# Designing a minibinder for a surface antigen domain-containing protein

The target is a surface antigen domain-containing protein from Alphaproteobacteria.

Target sequence: MKPLAVTAFVFAAMVGFGTGSHAKPLSRIIAEMGLSPADFNVVNATADSMLENGAPPVGTERNWTSQDSGSKGTIRVRDVRDNCVHFQHLIQPEGTEQVREVRTRRCQDAGGAWILTP

Starting binder: SDESERYELLALYQYKDGRIFWILNVPLDEVSEEEKEEIREAVRENYPGYDVRIYENEDGNLVIEIFPAQ

In silico complex, binder last:
Amino acid sequence: MKPLAVTAFVFAAMVGFGTGSHAKPLSRIIAEMGLSPADFNVVNATADSMLENGAPPVGTERNWTSQDSGSKGTIRVRDVRDNCVHFQHLIQPEGTEQVREVRTRRCQDAGGAWILTP
Amino acid sequence: SDESERYELLALYQYKDGRIFWILNVPLDEVSEEEKEEIREAVRENYPGYDVRIYENEDGNLVIEIFPAQ
Repeated sequence: MKPLAVTAFVFAAMVGFGTGSHAKPLSRIIAEMGLSPADFNVVNATADSMLENGAPPVGTERNWTSQDSGSKGTIRVRDVRDNCVHFQHLIQPEGTEQVREVRTRRCQDAGGAWILTP
Repeated sequence: SDESERYELLALYQYKDGRIFWILNVPLDEVSEEEKEEIREAVRENYPGYDVRIYENEDGNLVIEIFPAQ
């Protein structure tokens, strides 16, 4: 076996290309999962609406859709503690059946503003 | 369904100033320069008018920071 094959050669000792099951590269995940800036505006507006009257109860849930792209999702309050609201996001970008889960947190500062605090 | 994902997406969010963050559970040194360039190309194609930085945060996780070019 050639030494160069080991370092650059994920190719020779590995399968990984050309047949059956293979890992999806991150560049393709970005292309399929990439929410547009307009989509993020809808997501952020939805989270803002859930915080309008202070921290909502755990289990509070709101759906959103982006008219520009057809992407959609759900935001749910998973926990409220330490002046923070922990959100669960289920996101389905336009053109895919896959749903992704991510978490975000918004924390209230001394002035009462809710700050995205990942 | 026929494809598995190599990376675990830990976080995806956007700040009011327009910066978008992808946080992935993979160290930067496990991402080849070729893959980094493929990521930059995908970002530029899918986010017109934005640019990209790829680095590792203090937790050892890959960060793809997408920000308005101007």

Every structure and every verdict on binding here comes from computation, with nothing measured.

## The first strand and the N-terminal loop

With the starting binder as the template, what does L12->F do in its first strand?

Result: The swap is predicted to weaken binding greatly. Binder L12 rests against target M33 and F40, whereas the mutant cannot be placed reliably on the target. Phenylalanine is also hydrophobic, so its larger, more rigid shape is the likely problem.

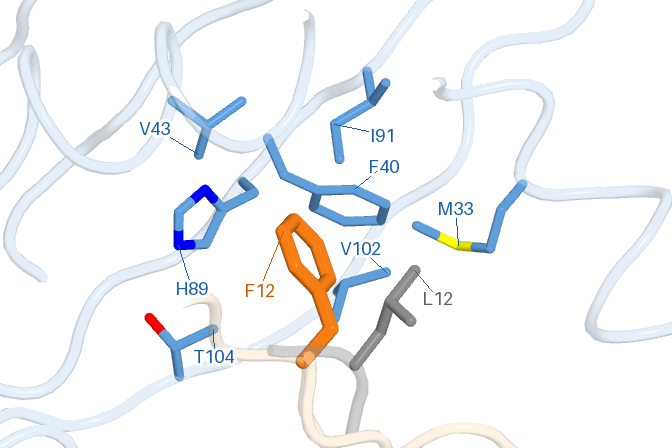
L12->F, with the old side chain gray, the new one orange and target residues, including M33, F40 and V102, blue. In every panel, a dashed line is a polar contact in that particular model; a bond that most other predictions lack is treated as absent in the text.

What happens with E3->P in the binder's N-terminal loop?

Result: Expected affinity stays about the same, and the template keeps E3. The glutamate touches target K24 and forms a salt bridge with target R28, while proline finds no lasting partner. Binder I64 also loses contact with target L26. These interactions appear dispensable in this mutant.

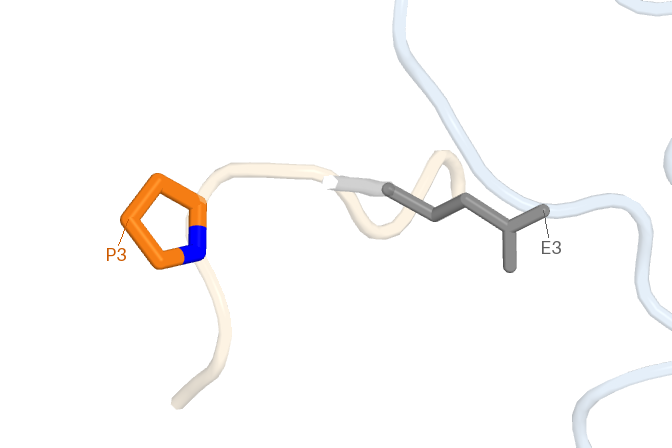
E3->P, with the old binder laid onto the new pose and no target residue close enough to draw.

How does Q14->M, farther along the first strand, fare?

Result: It is expected to reduce affinity sharply. Binder Q14 lies against target F40, and its backbone hydrogen-bonds to target N44. With methionine, no dependable complex emerges. Methionine has the same backbone groups, so that bond alone does not explain the loss, and the polar side-chain amide may matter too.

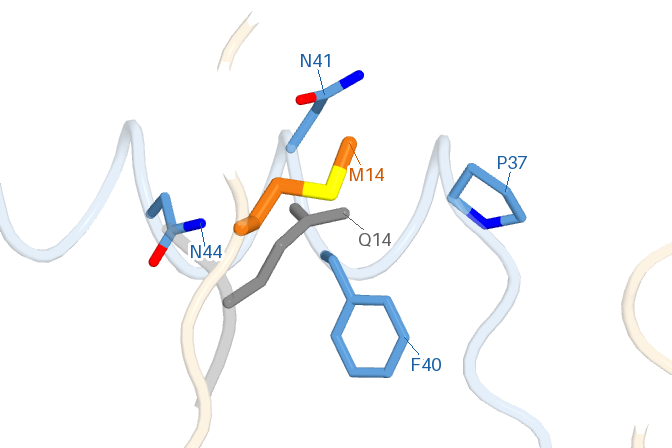
Q14->M beside target P37, F40, N41 and N44.

## The sheet and the neighbouring loop

What follows from L24->F in the binder's second strand?

Result: This swap is predicted to strengthen binding, and the mutant becomes the template. Leucine touches target L26, while phenylalanine reaches both L26 and I29, probably covering this hydrophobic helix face more fully.

Nearby contacts rearrange as well. Binder Y7 gains target I29, binder V31 meets target L26, and binder E35 hydrogen-bonds to the backbone of that same leucine. Binder E5 and W22 give up target I29, and binder Y47 stops packing against target L35.

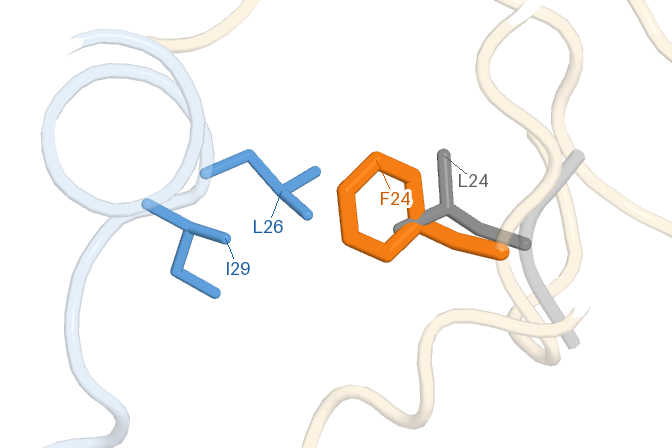
L24->F beside target L26 and I29.

Does removing a hydroxyl from the first strand with Y13->F matter?

Result: Predicted binding is essentially unchanged, so Y13 stays. Either ring lies against target L116 and P118, which suggests that the ring does the work and the hydroxyl adds little.

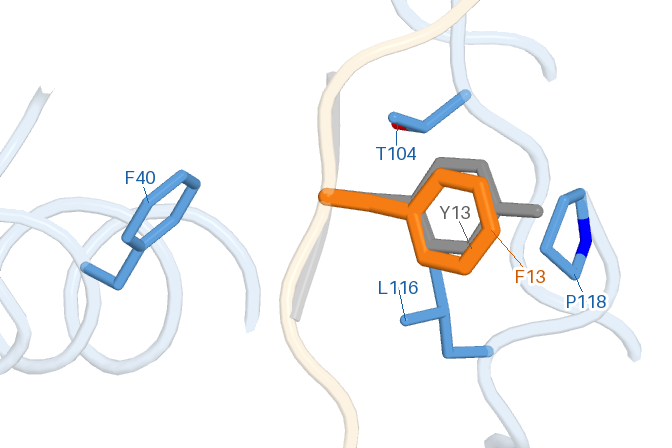
Y13->F among target F40, T104, L116 and P118.

Back in the N-terminal loop, what does E3->I do?

Result: Isoleucine is expected to reduce affinity. It gives up the salt bridge to target R28 without a stable replacement, and binder E35 no longer packs against target L26. Proline loses the same bridge harmlessly in the earlier template, so the bridge alone is an incomplete explanation. The changed template or the loop's shape may contribute.

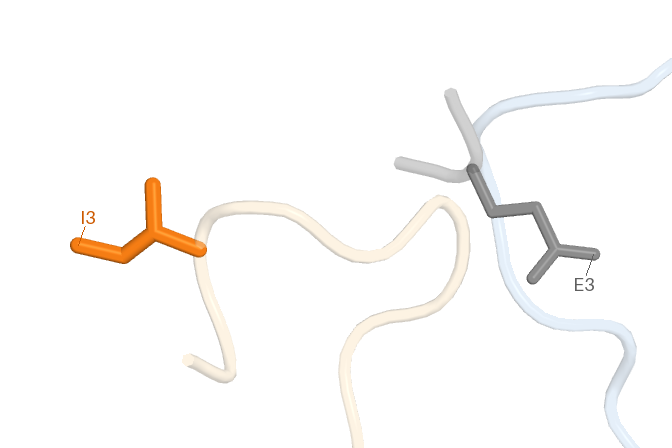
E3->I, with the old binder overlaid on the new pose and no target residue within drawing range.

What if the second strand gains a hydroxyl through F24->Y?

Result: A large drop in affinity is predicted. Tyrosine keeps target L26 but loses I29, and the binder shifts. Binder Y7 also leaves target I29, and binder V31 and E35 stop packing against target L26, although binder V43 gains target I30. This hydrophobic site probably cannot house a hydroxyl, which needs both room and a hydrogen-bond partner.

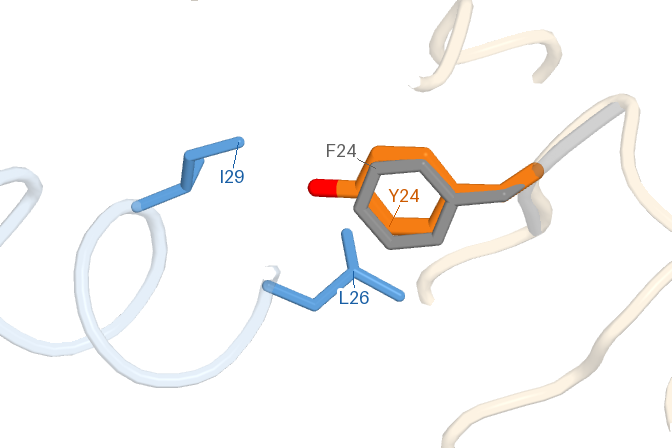
F24->Y near target L26 and I29, with the old binder laid onto the new pose.

How does the N-terminal loop respond to E5->W?

Result: The swap is predicted to weaken binding. Binder E5 forms salt bridges with target K24 and R100, whereas tryptophan leans on target I29 and R100. Between these basic side chains, added packing apparently cannot make up for the missing negative charge.

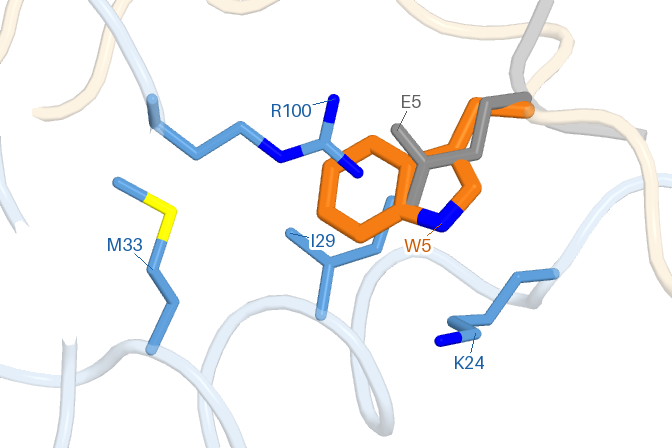
E5->W among target K24, I29, M33 and R100.

And what about Y7->L in the same loop?

Result: Lower affinity is expected. Binder Y7 spans target L26 and I29, but leucine holds no persistent contact, perhaps because it is too short. Binder R6 loses target A23 and binder V31 loses target L26, while binder W22 regains target I29.

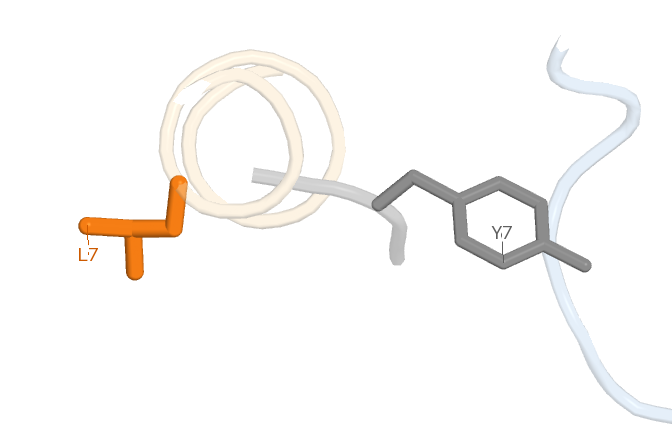
Y7->L, with the old binder superimposed on the new pose and no target residue near enough to show.

## Around target P37 and F40

What does the branched side chain of Q14->V do in the first strand?

Result: It is predicted to weaken binding severely. No credible bound arrangement remains to replace the one in which binder Q14 meets target F40 and N44. Valine generally suits strands, yet it fares as poorly as methionine. The position may need glutamine's combination of reach and polarity.

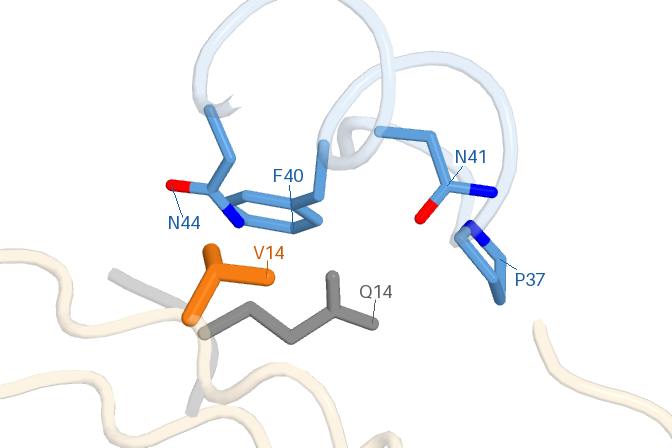
Q14->V near target P37, F40, N41 and N44, with the mutant laid onto the earlier design's pose.

What is the effect of Y47->D, in the loop after the binder's helix?

Result: Expected affinity falls steeply. Binder Y47 hydrogen-bonds to the backbone of target L35 and sits against target P37, while the mutant's position on the target is uncertain. Aspartate is probably too short for that bond, and it puts a charge where a ring meets proline.

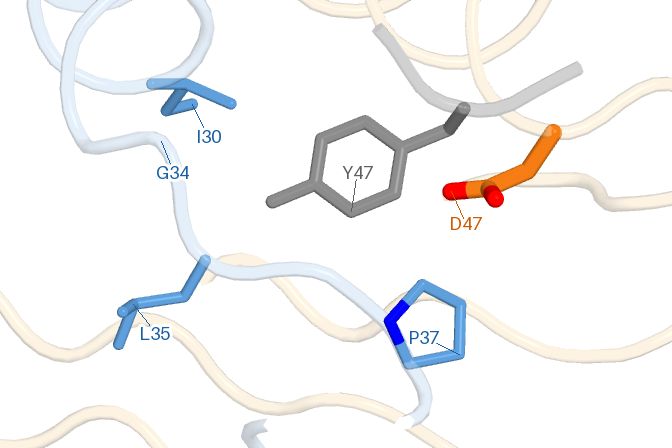
Y47->D beside target I30, G34, L35 and P37.

## The binder's helix and the strand edge

How does E35->L in the binder's helix turn out?

Result: Leucine is expected to reduce affinity. It still touches target L26, but its side chain cannot make glutamate's hydrogen bond to that residue's backbone. Binder Y7 trades target I29 for P25, and binder V31 loses target L26. Backbone NH groups are exposed at the start of a helix, which may explain why a carboxylate suits this spot.

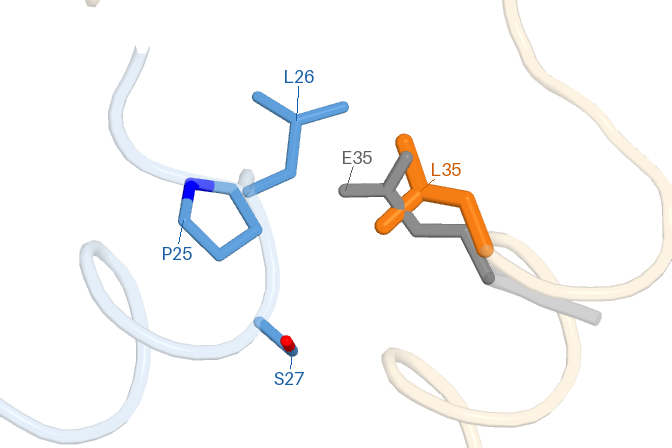
E35->L beside target P25, L26 and S27.

What does A11->S change in the first strand?

Result: The swap is expected to enhance affinity, and S11 joins F24 in the template. Alanine only grazes target V102, whereas serine hydrogen-bonds to the backbone of target R103. Binder L10 also gains a backbone-to-backbone bond with target R103, while binder I39 loses target S27 and binder Y47 loses target P37. A polar residue here may help the binder and target strands pair.

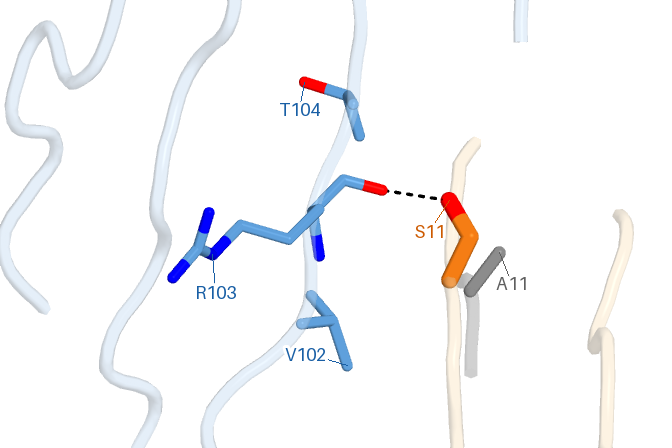
A11->S alongside target V102, R103 and T104.

What happens when that position takes a charge, with S11->E?

Result: Little change in binding is predicted, and the template retains S11. Glutamate loses serine's hydrogen bond and merely brushes target V102, R103 and P118. Serine's own bond therefore seems inessential. The neighbouring backbone pairing, or simply a polar residue in place of alanine, may account for the earlier gain.

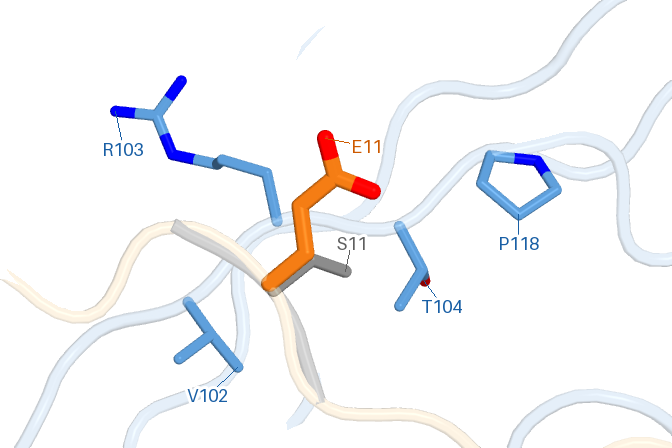
S11->E alongside target V102, R103, T104 and P118.

## Along the target helix from S27 to M33

Does a ring on the binder's helix, from E38->Y, make a difference?

Result: Predicted affinity holds roughly level, so E38 remains. Both side chains only skim target S27, although binder I39 regains its contact with that residue. The position seems too peripheral for its chemistry to count for much.

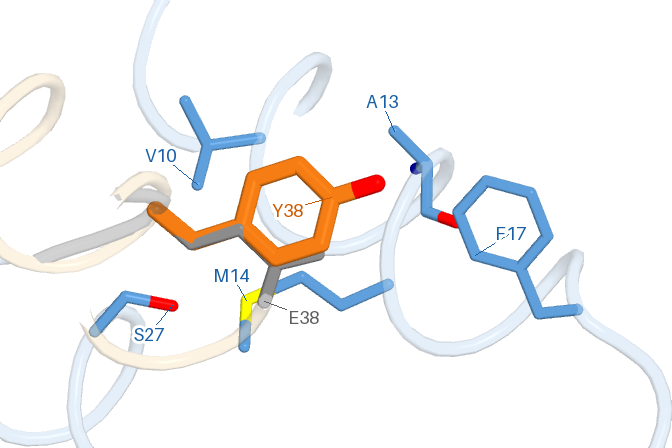
E38->Y with target V10, A13, M14, F17 and S27, the old binder laid onto the new pose.

What comes of W22->Y in the second strand?

Result: Tyrosine is predicted to strengthen binding and is carried into the template. Tryptophan touches target I29, I30, M33 and G34. Tyrosine keeps the packing against I30 and M33 and hydrogen-bonds to the backbone of G34.

Binder L9 and L12 also gain contact with target M33, and binder F24 with target I30, while binder Y50 loses target P37. The smaller ring may let its neighbours settle closer while its hydroxyl engages the backbone at the end of the target helix.

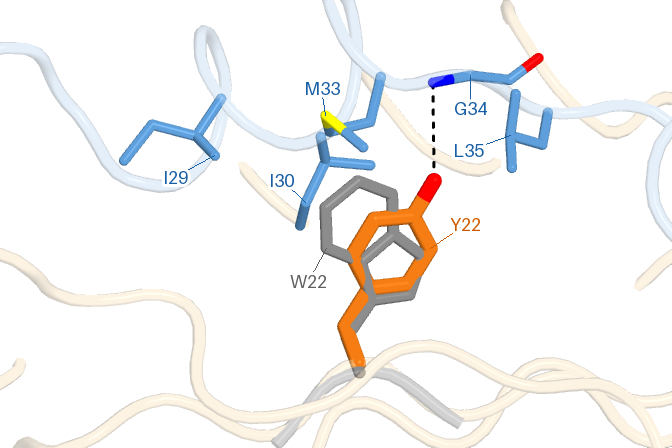
W22->Y among target I29, I30, M33, G34 and L35.

How does N46->E in the binder's helix compare with the template?

Result: No appreciable change in affinity is expected, and N46 is kept. Both residues rest against target A31, whose methyl group offers no charge partner and apparently accepts either polar side chain.

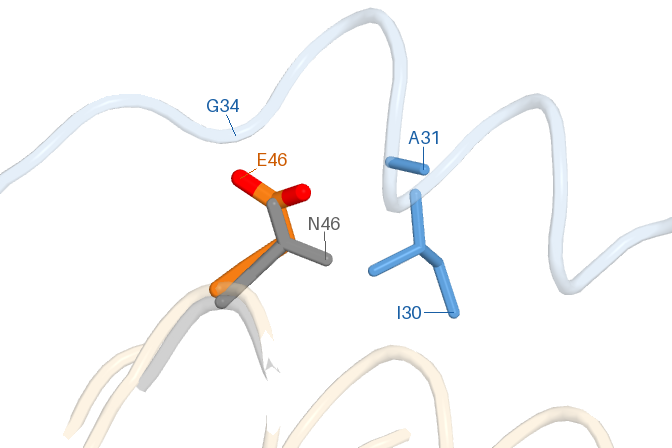
N46->E beside target I30, A31 and G34.

## The whole interface

The best design carries A11->S + W22->Y + L24->F. It is predicted to bind far more strongly than the starting binder, with a confidently modelled interface.

Final binder: SDESERYELLSLYQYKDGRIFYIFNVPLDEVSEEEKEEIREAVRENYPGYDVRIYENEDGNLVIEIFPAQ

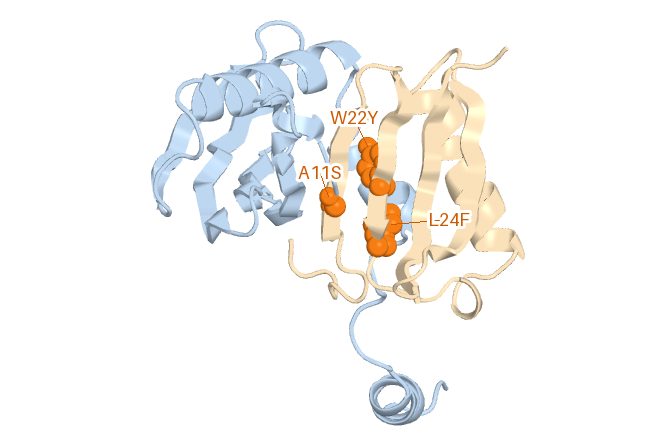
The final complex, with the target pale blue, the binder pale orange and the side chains that differ from the start as orange spheres.

The predictions favor closely fitted hydrophobic cover for target L26, I29, I30 and M33. On the binder, that means phenylalanine at 24 and tyrosine at 7 and 22, with leucine at 12 bridging target M33 and F40. Binder Y13 and Y15 cover target L116 and P118, and position 13 needs no hydroxyl.

Around this core, they favor polar groups that can reach the target's backbone: binder Y22 to target G34, binder Y47 to target L35, and strand pairing between binder L10 and target R103, with a polar residue at binder position 11. They also favor keeping binder Q14, E5 and E35. Binder positions 38 and 46 tolerate the swaps tried, while position 3 gives mixed results.

The largest predicted penalties mark what to avoid in the binder: a bulky ring at 12, a nonpolar replacement at 14, a hydroxyl on the ring at 24 and a short acid at 47. Trading the glutamates at 5 or 35 for hydrophobic side chains is also expected to reduce affinity.